# Mutating a nanobody against an AbiEi antitoxin domain

The target is the AbiEi antitoxin C-terminal domain-containing protein from Rhodococcus sp. NCIMB 12038.

Target sequence: MLPTVYSLEEPDTYDRCAAVSAWRPAAVLSRRTAAWLYGWLPEPTVVEATIPRGHRVTPPDWLRLYRRDLAPHSVSTVTLLPAVSPAQALFDCAVVMPERDVASLVDAELNRSVEPDEFRDLCLTHRGRHGTPTAQRLLRHASLRGVGTRARTRPRAQPSRIRTRAQPADEIIAAVRKRRRSRRPK

Starting nanobody, numbered sequentially like the target: QVQLQESGGGLVQAGGSLRLSCAASGSISKIIVTGWYRQAPGKEREFVAGIYRWGFTNYADSVKGRFTISRDNAKNTVYLQMNSLKPEDTAVYYCAVLLRPVAGGPRPPPEDMDYWGQGTQVTVSS

In silico complex, binder last:
Amino acid sequence: MLPTVYSLEEPDTYDRCAAVSAWRPAAVLSRRTAAWLYGWLPEPTVVEATIPRGHRVTPPDWLRLYRRDLAPHSVSTVTLLPAVSPAQALFDCAVVMPERDVASLVDAELNRSVEPDEFRDLCLTHRGRHGTPTAQRLLRHASLRGVGTRARTRPRAQPSRIRTRAQPADEIIAAVRKRRRSRRPK
Amino acid sequence: QVQLQESGGGLVQAGGSLRLSCAASGSISKIIVTGWYRQAPGKEREFVAGIYRWGFTNYADSVKGRFTISRDNAKNTVYLQMNSLKPEDTAVYYCAVLLRPVAGGPRPPPEDMDYWGQGTQVTVSS
């Protein structure tokens, strides 16, 4: 038994993300949840994750699952949880969120933590897919603003703390499975 | 707001052992990682060992096999058992916690940590 230092009767969003990883080792935290993990968006009310195509599961109400195959370069980790890379997370947000809600996020992160070339490559890889024209438009607008208004030399901050090293998912799964069950939902 | 109190430091001969304790209080329910860091005189603070909320542990290469991090949930205390101590292990040892998700590898750098203890001196004599 691996008891926690903290109460399990009141799981927070991080506990829920860890439970997803324990429940489905192939699951990758995605979309607005990944954006929250990178500090870009407020805490989500629903955890979003990607699972490989062909998996059949019925998720709990607080979890949304998206079936897709992610390239290996699109998977990373945040505090040992599998999550889509920053570029993939930003692309997902640009595809799924209303343009007015996401435009300033795309502008900010394309000038900071996501290289525009990586975002462009995702647009090319997903050419013809629903939502990609919106992402392409947002990339164009961010590039035009960067050319005209910011002449200062700035080091491009990659999320240098992001590693592609595979998490020891088995250890996370074991720890979460040994924990007491969460209380009934919030 | 988390308060951290280290204890267990002291003077020990090379080859000896010490156990450090880090007692946490305050808003501890949000802690994701508790880590031990050390700083020798004139050097940068460096990662030593960490324990994640869900039980994963990780170590700096220089201490792997000699040091063991563990947690007592009933006491809200994280321990660092230090065996086979060397003069090179002489440093101030700090406990630190991370309360928010952060991208990166399993050895969080000092600049990522949210709260720090005051430190405890470990001196290993030849």

All structures and binding effects described here come from computational prediction, not measurement.

## Trial 1: G104E

G104E, in the binder's CDR3, is predicted to destabilize the complex severely. The glycine only grazes target T77 and R161, and with glutamate no reliable binding mode emerges. The loop may need glycine's small size or flexibility. The starting design remains the template, the best design so far.

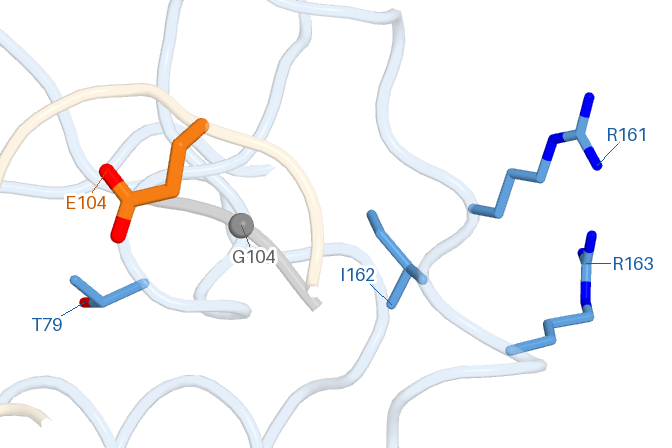
G104E near target T79, R161, I162 and R163, with the old side chain gray, the new one orange and target residues blue. Throughout, dashed lines are the polar contacts of just the one model drawn; the discussion ignores those that don't recur across predictions.

## Trial 2: F56W and G105Y

Together, F56W in CDR2 and G105Y in CDR3 are predicted to destabilize the complex. In the template, F56 rests against target L80, while G105 has no consistent partner. The variant cannot be placed with confidence. Either added bulk could be responsible, and neither mutation is kept.

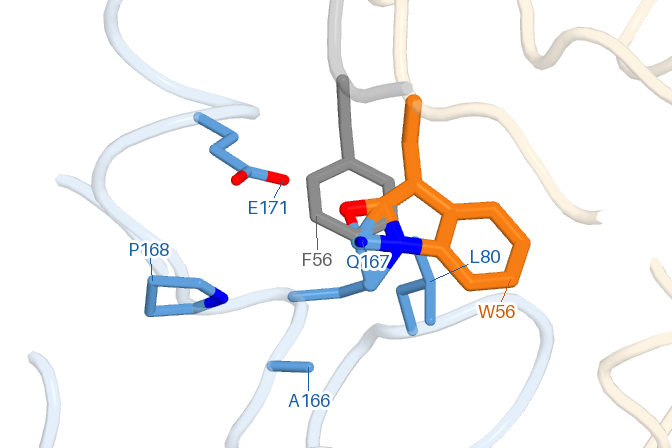
F56W with target L80, Q167, P168 and E171.

## Trial 3: G105R

A large predicted destabilization follows from G105R alone, and the binding mode becomes uncertain. Because G105 has no steady contact to lose, contacts do not explain this. Glycine may permit a loop shape that arginine disfavors.

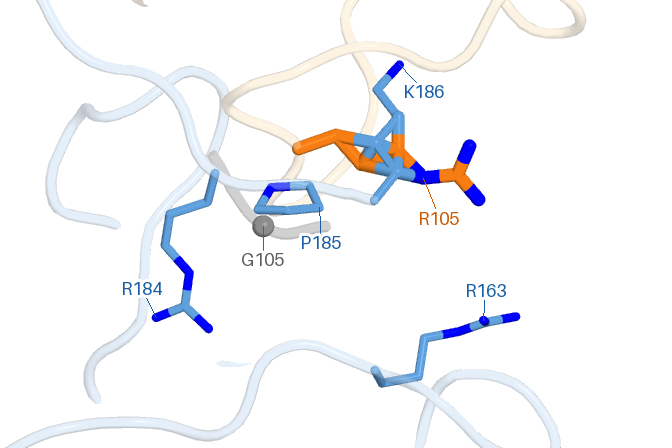
G105R with target R163, R184, P185 and K186.

## Trial 4: W54M and A103W

W54M in CDR2 and A103W in CDR3 are jointly predicted to stabilize the complex. The binder repositions, and its residue 54 keeps target Y14 while exchanging D15 and A18 for L80 and A175. Where A103 met only target I162, W103 lies against Y38, P86, S113, P159, I162 and R163 and hydrogen-bonds to S76.

Tryptophan's broad ring and polar NH plausibly suit this mixed surface, although the trial cannot separate the mutations. Both enter the template.

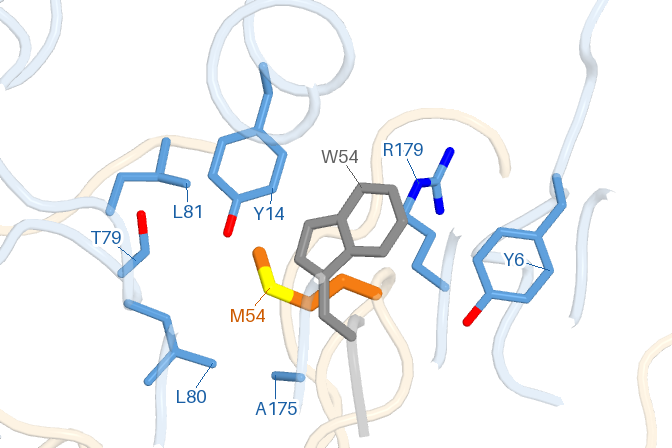
W54M with target Y14, L80, A175 and R179.

## Trial 5: R53K and T57I

The CDR2 pair R53K and T57I is predicted to destabilize the complex. Binder R53 forms salt bridges with target D12 and D15, leans on Y14 and makes a backbone hydrogen bond with R179. In a shifted pose, lysine retains only the salt bridges. Binder residue 57 makes no lasting contact as either threonine or isoleucine.

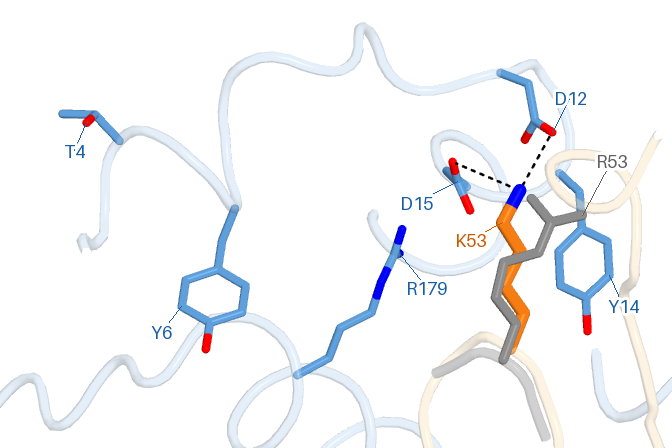
R53K with target D12, Y14, D15 and R179.

## Trial 6: R53K

By itself, R53K is also predicted to destabilize the complex, so the previous loss does not require T57I. Lysine pairs with target D12 and D15 and lies against D15, but the binder moves and the Y14 and R179 contacts disappear. Positive charge alone appears insufficient here.

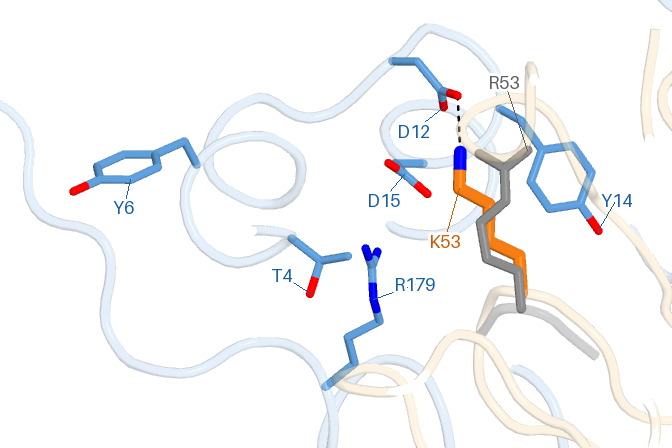
R53K alone, with target D12, Y14, D15 and R179.

## Trial 7: W103Y

With W103Y in CDR3, the prediction is a destabilized complex. Tyrosine keeps target Y38 and P86 and reaches A157, but gives up S113, P159, I162, R163 and the hydrogen bond to S76. The smaller ring seems to fill this site less well, so W103 stays.

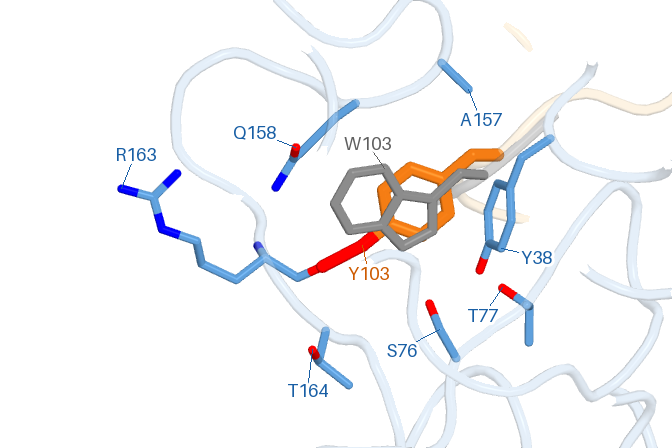
W103Y with target Y38, S76, A157 and R163.

## Trial 8: D112S

D112S, in CDR3, is predicted to stabilize the complex. Binder D112 formed a salt bridge with target R161 in the starting design, but in the template it merely brushes I162. Serine, in turn, only skims R161.

The larger changes lie elsewhere. As the pose adjusts, binder W103 gains contact with target R156 and a backbone hydrogen bond with Q158, while binder R100 approaches the like-charged R161. The benefit is probably indirect, and S112 joins the template.

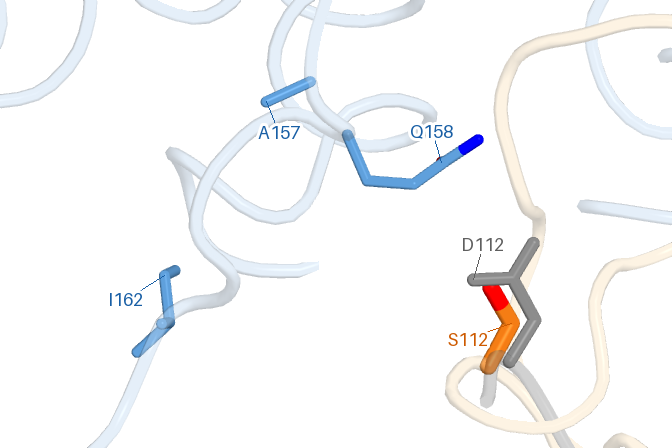
D112S with target A157, Q158 and I162.

## Trial 9: R53K

In the updated template, R53K is predicted to destabilize the complex strongly. The pose moves, yet both residues bridge to target D12 and D15, so the contacts do not account for the size of the loss. Arginine's flat guanidinium group may hold these aspartates in a geometry that lysine cannot match.

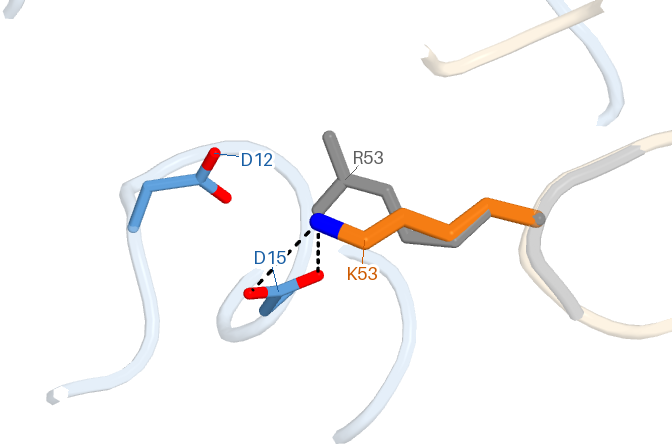
R53K with target D12 and D15, the old binder superposed on the new pose.

## Trial 10: V33Q and R53N

Combining V33Q in CDR1 with R53N is predicted to destabilize the complex greatly, leaving no dependable pose. Binder V33 has no regular target contact, whereas R53 pairs with target D12 and D15. Short, neutral asparagine cannot form those salt bridges, a likely cause, though V33Q may contribute.

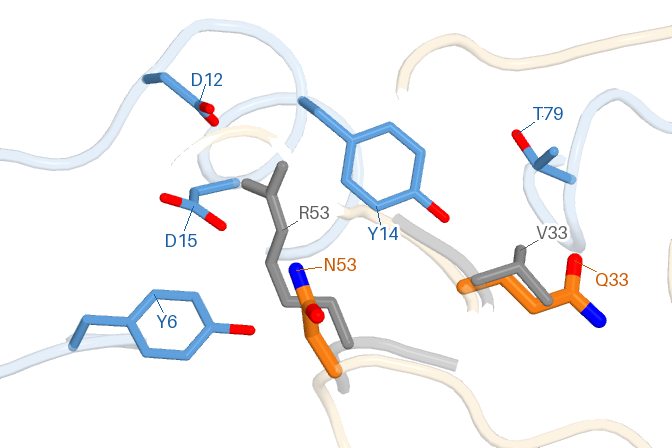
R53N and V33Q with target D12, Y14, D15 and T79, the variant overlaid on the template's pose.

## Trial 11: R100W

R100W, in CDR3, brings a steep predicted destabilization. Binder R100 lies against target R161 despite their shared charge, and the tryptophan variant finds no convincing binding mode. Arginines can stack face to face, so their proximity need not be a defect. The bulky ring may also disturb the loop.

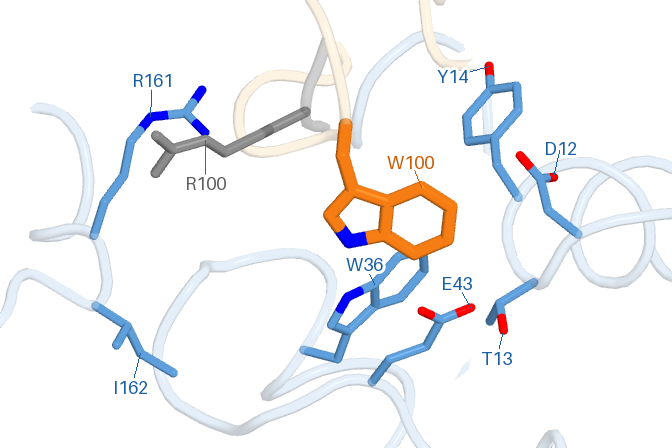
R100W with target Y14, W36, R161 and I162, the variant overlaid on the template's pose.

## Trial 12: Y52A and W103G

Y52A in CDR2, combined with W103G, is predicted to destabilize the complex. Alanine keeps target L80 but loses T79. Glycine forfeits tryptophan's extensive packing and its hydrogen bonds with target S76 and Q158, making only a main-chain hydrogen bond to L37.

The binder resettles: its V33 meets target T79 and L80 and its F56 meets A18, while its I32 leaves T79 and its M54 leaves Y14 and L80. The new contacts apparently fail to compensate, though the cost cannot be assigned to either mutation.

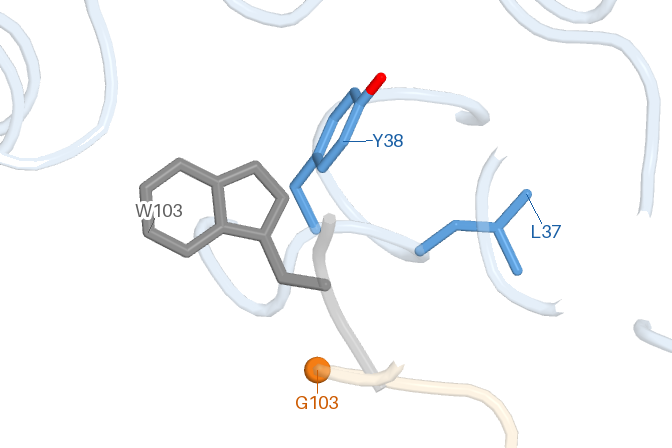
W103G with target L37 and Y38, the old binder superposed on the new pose.

## Trial 13: F56I

The CDR2 mutation F56I is predicted to stabilize the complex. Isoleucine touches target L80 just as phenylalanine does, while the pose shifts and binder M54 loses its own L80 contact. The contacts offer no clear explanation, but a compact branched side chain may fit the leucine better. I56 is carried into the template.

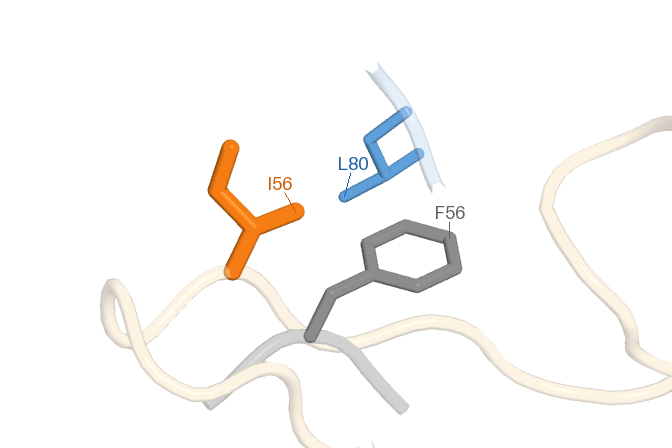
F56I with target L80.

## Trial 14: R100S and S112N

Predictions for the CDR3 pair R100S and S112N show a heavily destabilized complex, with no well-defined pose. Serine removes the binder arginine that rests against target R161, while S112 has no persistent contact to lose. This fits a useful role for R100, without excluding an effect of S112N.

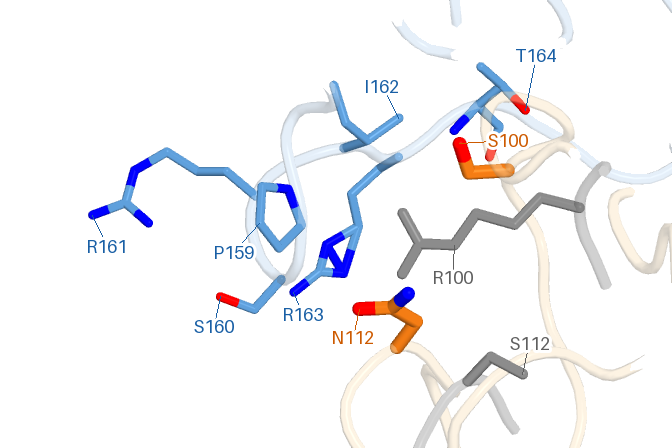
R100S and S112N with target P159, R161, I162 and R163.

## Trial 15: R53Y

R53Y is predicted to destabilize the complex sharply, and the binder's placement becomes unreliable. Tyrosine offers bulk and a hydroxyl but no positive charge for target D12 and D15. Together with the lysine results, this suggests that both arginine's charge and its shape matter.

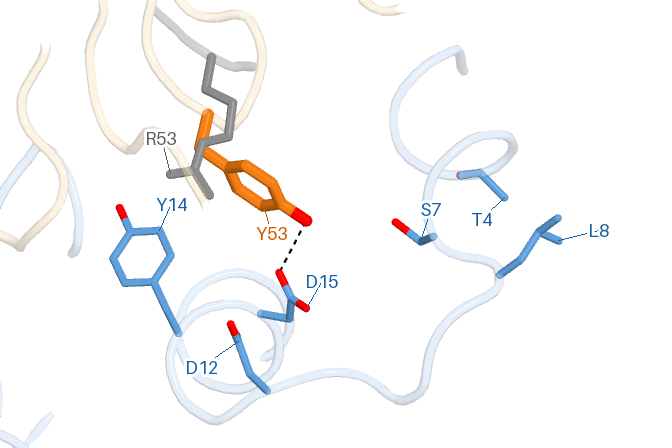
R53Y with target L8, D12, Y14 and D15.

## Trial 16: R100K and G104L

R100K with G104L is predicted to destabilize the complex severely, and no trustworthy pose remains. In the template, binder R100 contacts target R161, and binder G104 makes a main-chain hydrogen bond with target T77. Lysine may stack less well, or leucine may crowd the backbone pairing. Both positions also fare badly when mutated singly to other residues, so either could be responsible.

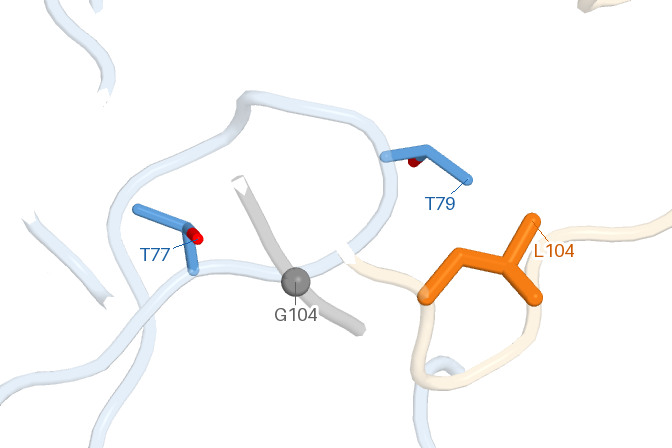
G104L with target T77 and T79.

## The resulting design

The best design is the template from trial 13, carrying W54M, F56I, A103W and D112S. Its interface is confidently modelled, and it is predicted to form a much more stable complex than the starting nanobody.

Final sequence: QVQLQESGGGLVQAGGSLRLSCAASGSISKIIVTGWYRQAPGKEREFVAGIYRMGITNYADSVKGRFTISRDNAKNTVYLQMNSLKPEDTAVYYCAVLLRPVWGGPRPPPESMDYWGQGTQVTVSS

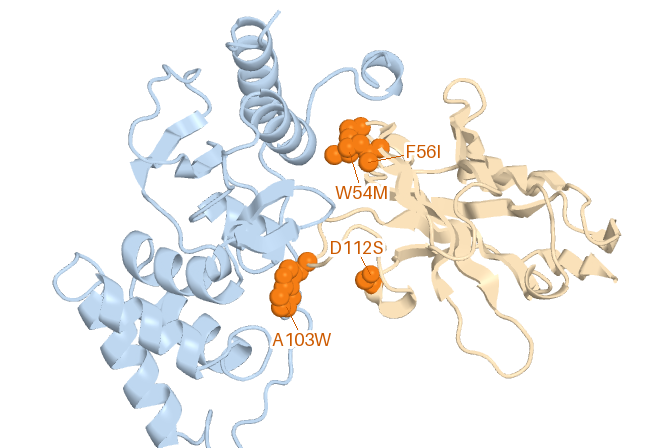
The final complex, with the target pale blue, the binder pale orange and side chains that differ from the start as orange spheres.

## What this target wants from a binder

The predictions favor arginine at binder position 53, facing target D12 and D15, and tryptophan at 103, spread across target Y38, P86, S113, R156, Q158 and P159 and hydrogen-bonded to S76. Binder V102 and G104 pair through their backbones with target strand residues T79 and T77, while binder P101 rests against target W36 and L37.

Nonpolar and aromatic side chains cover target Y14, T79 and L80, supplied by binder I32, Y52, M54 and I56. Isoleucine is preferred to phenylalanine at 56, and serine to aspartate at 112, where the effect seems indirect.

The predictions argue against replacing binder R53, even with lysine, shrinking W103, or putting large or charged side chains at G104 and G105. They also favor keeping binder R100 despite the like charge of target R161, since every variant that replaces it is predicted to destabilize the complex greatly.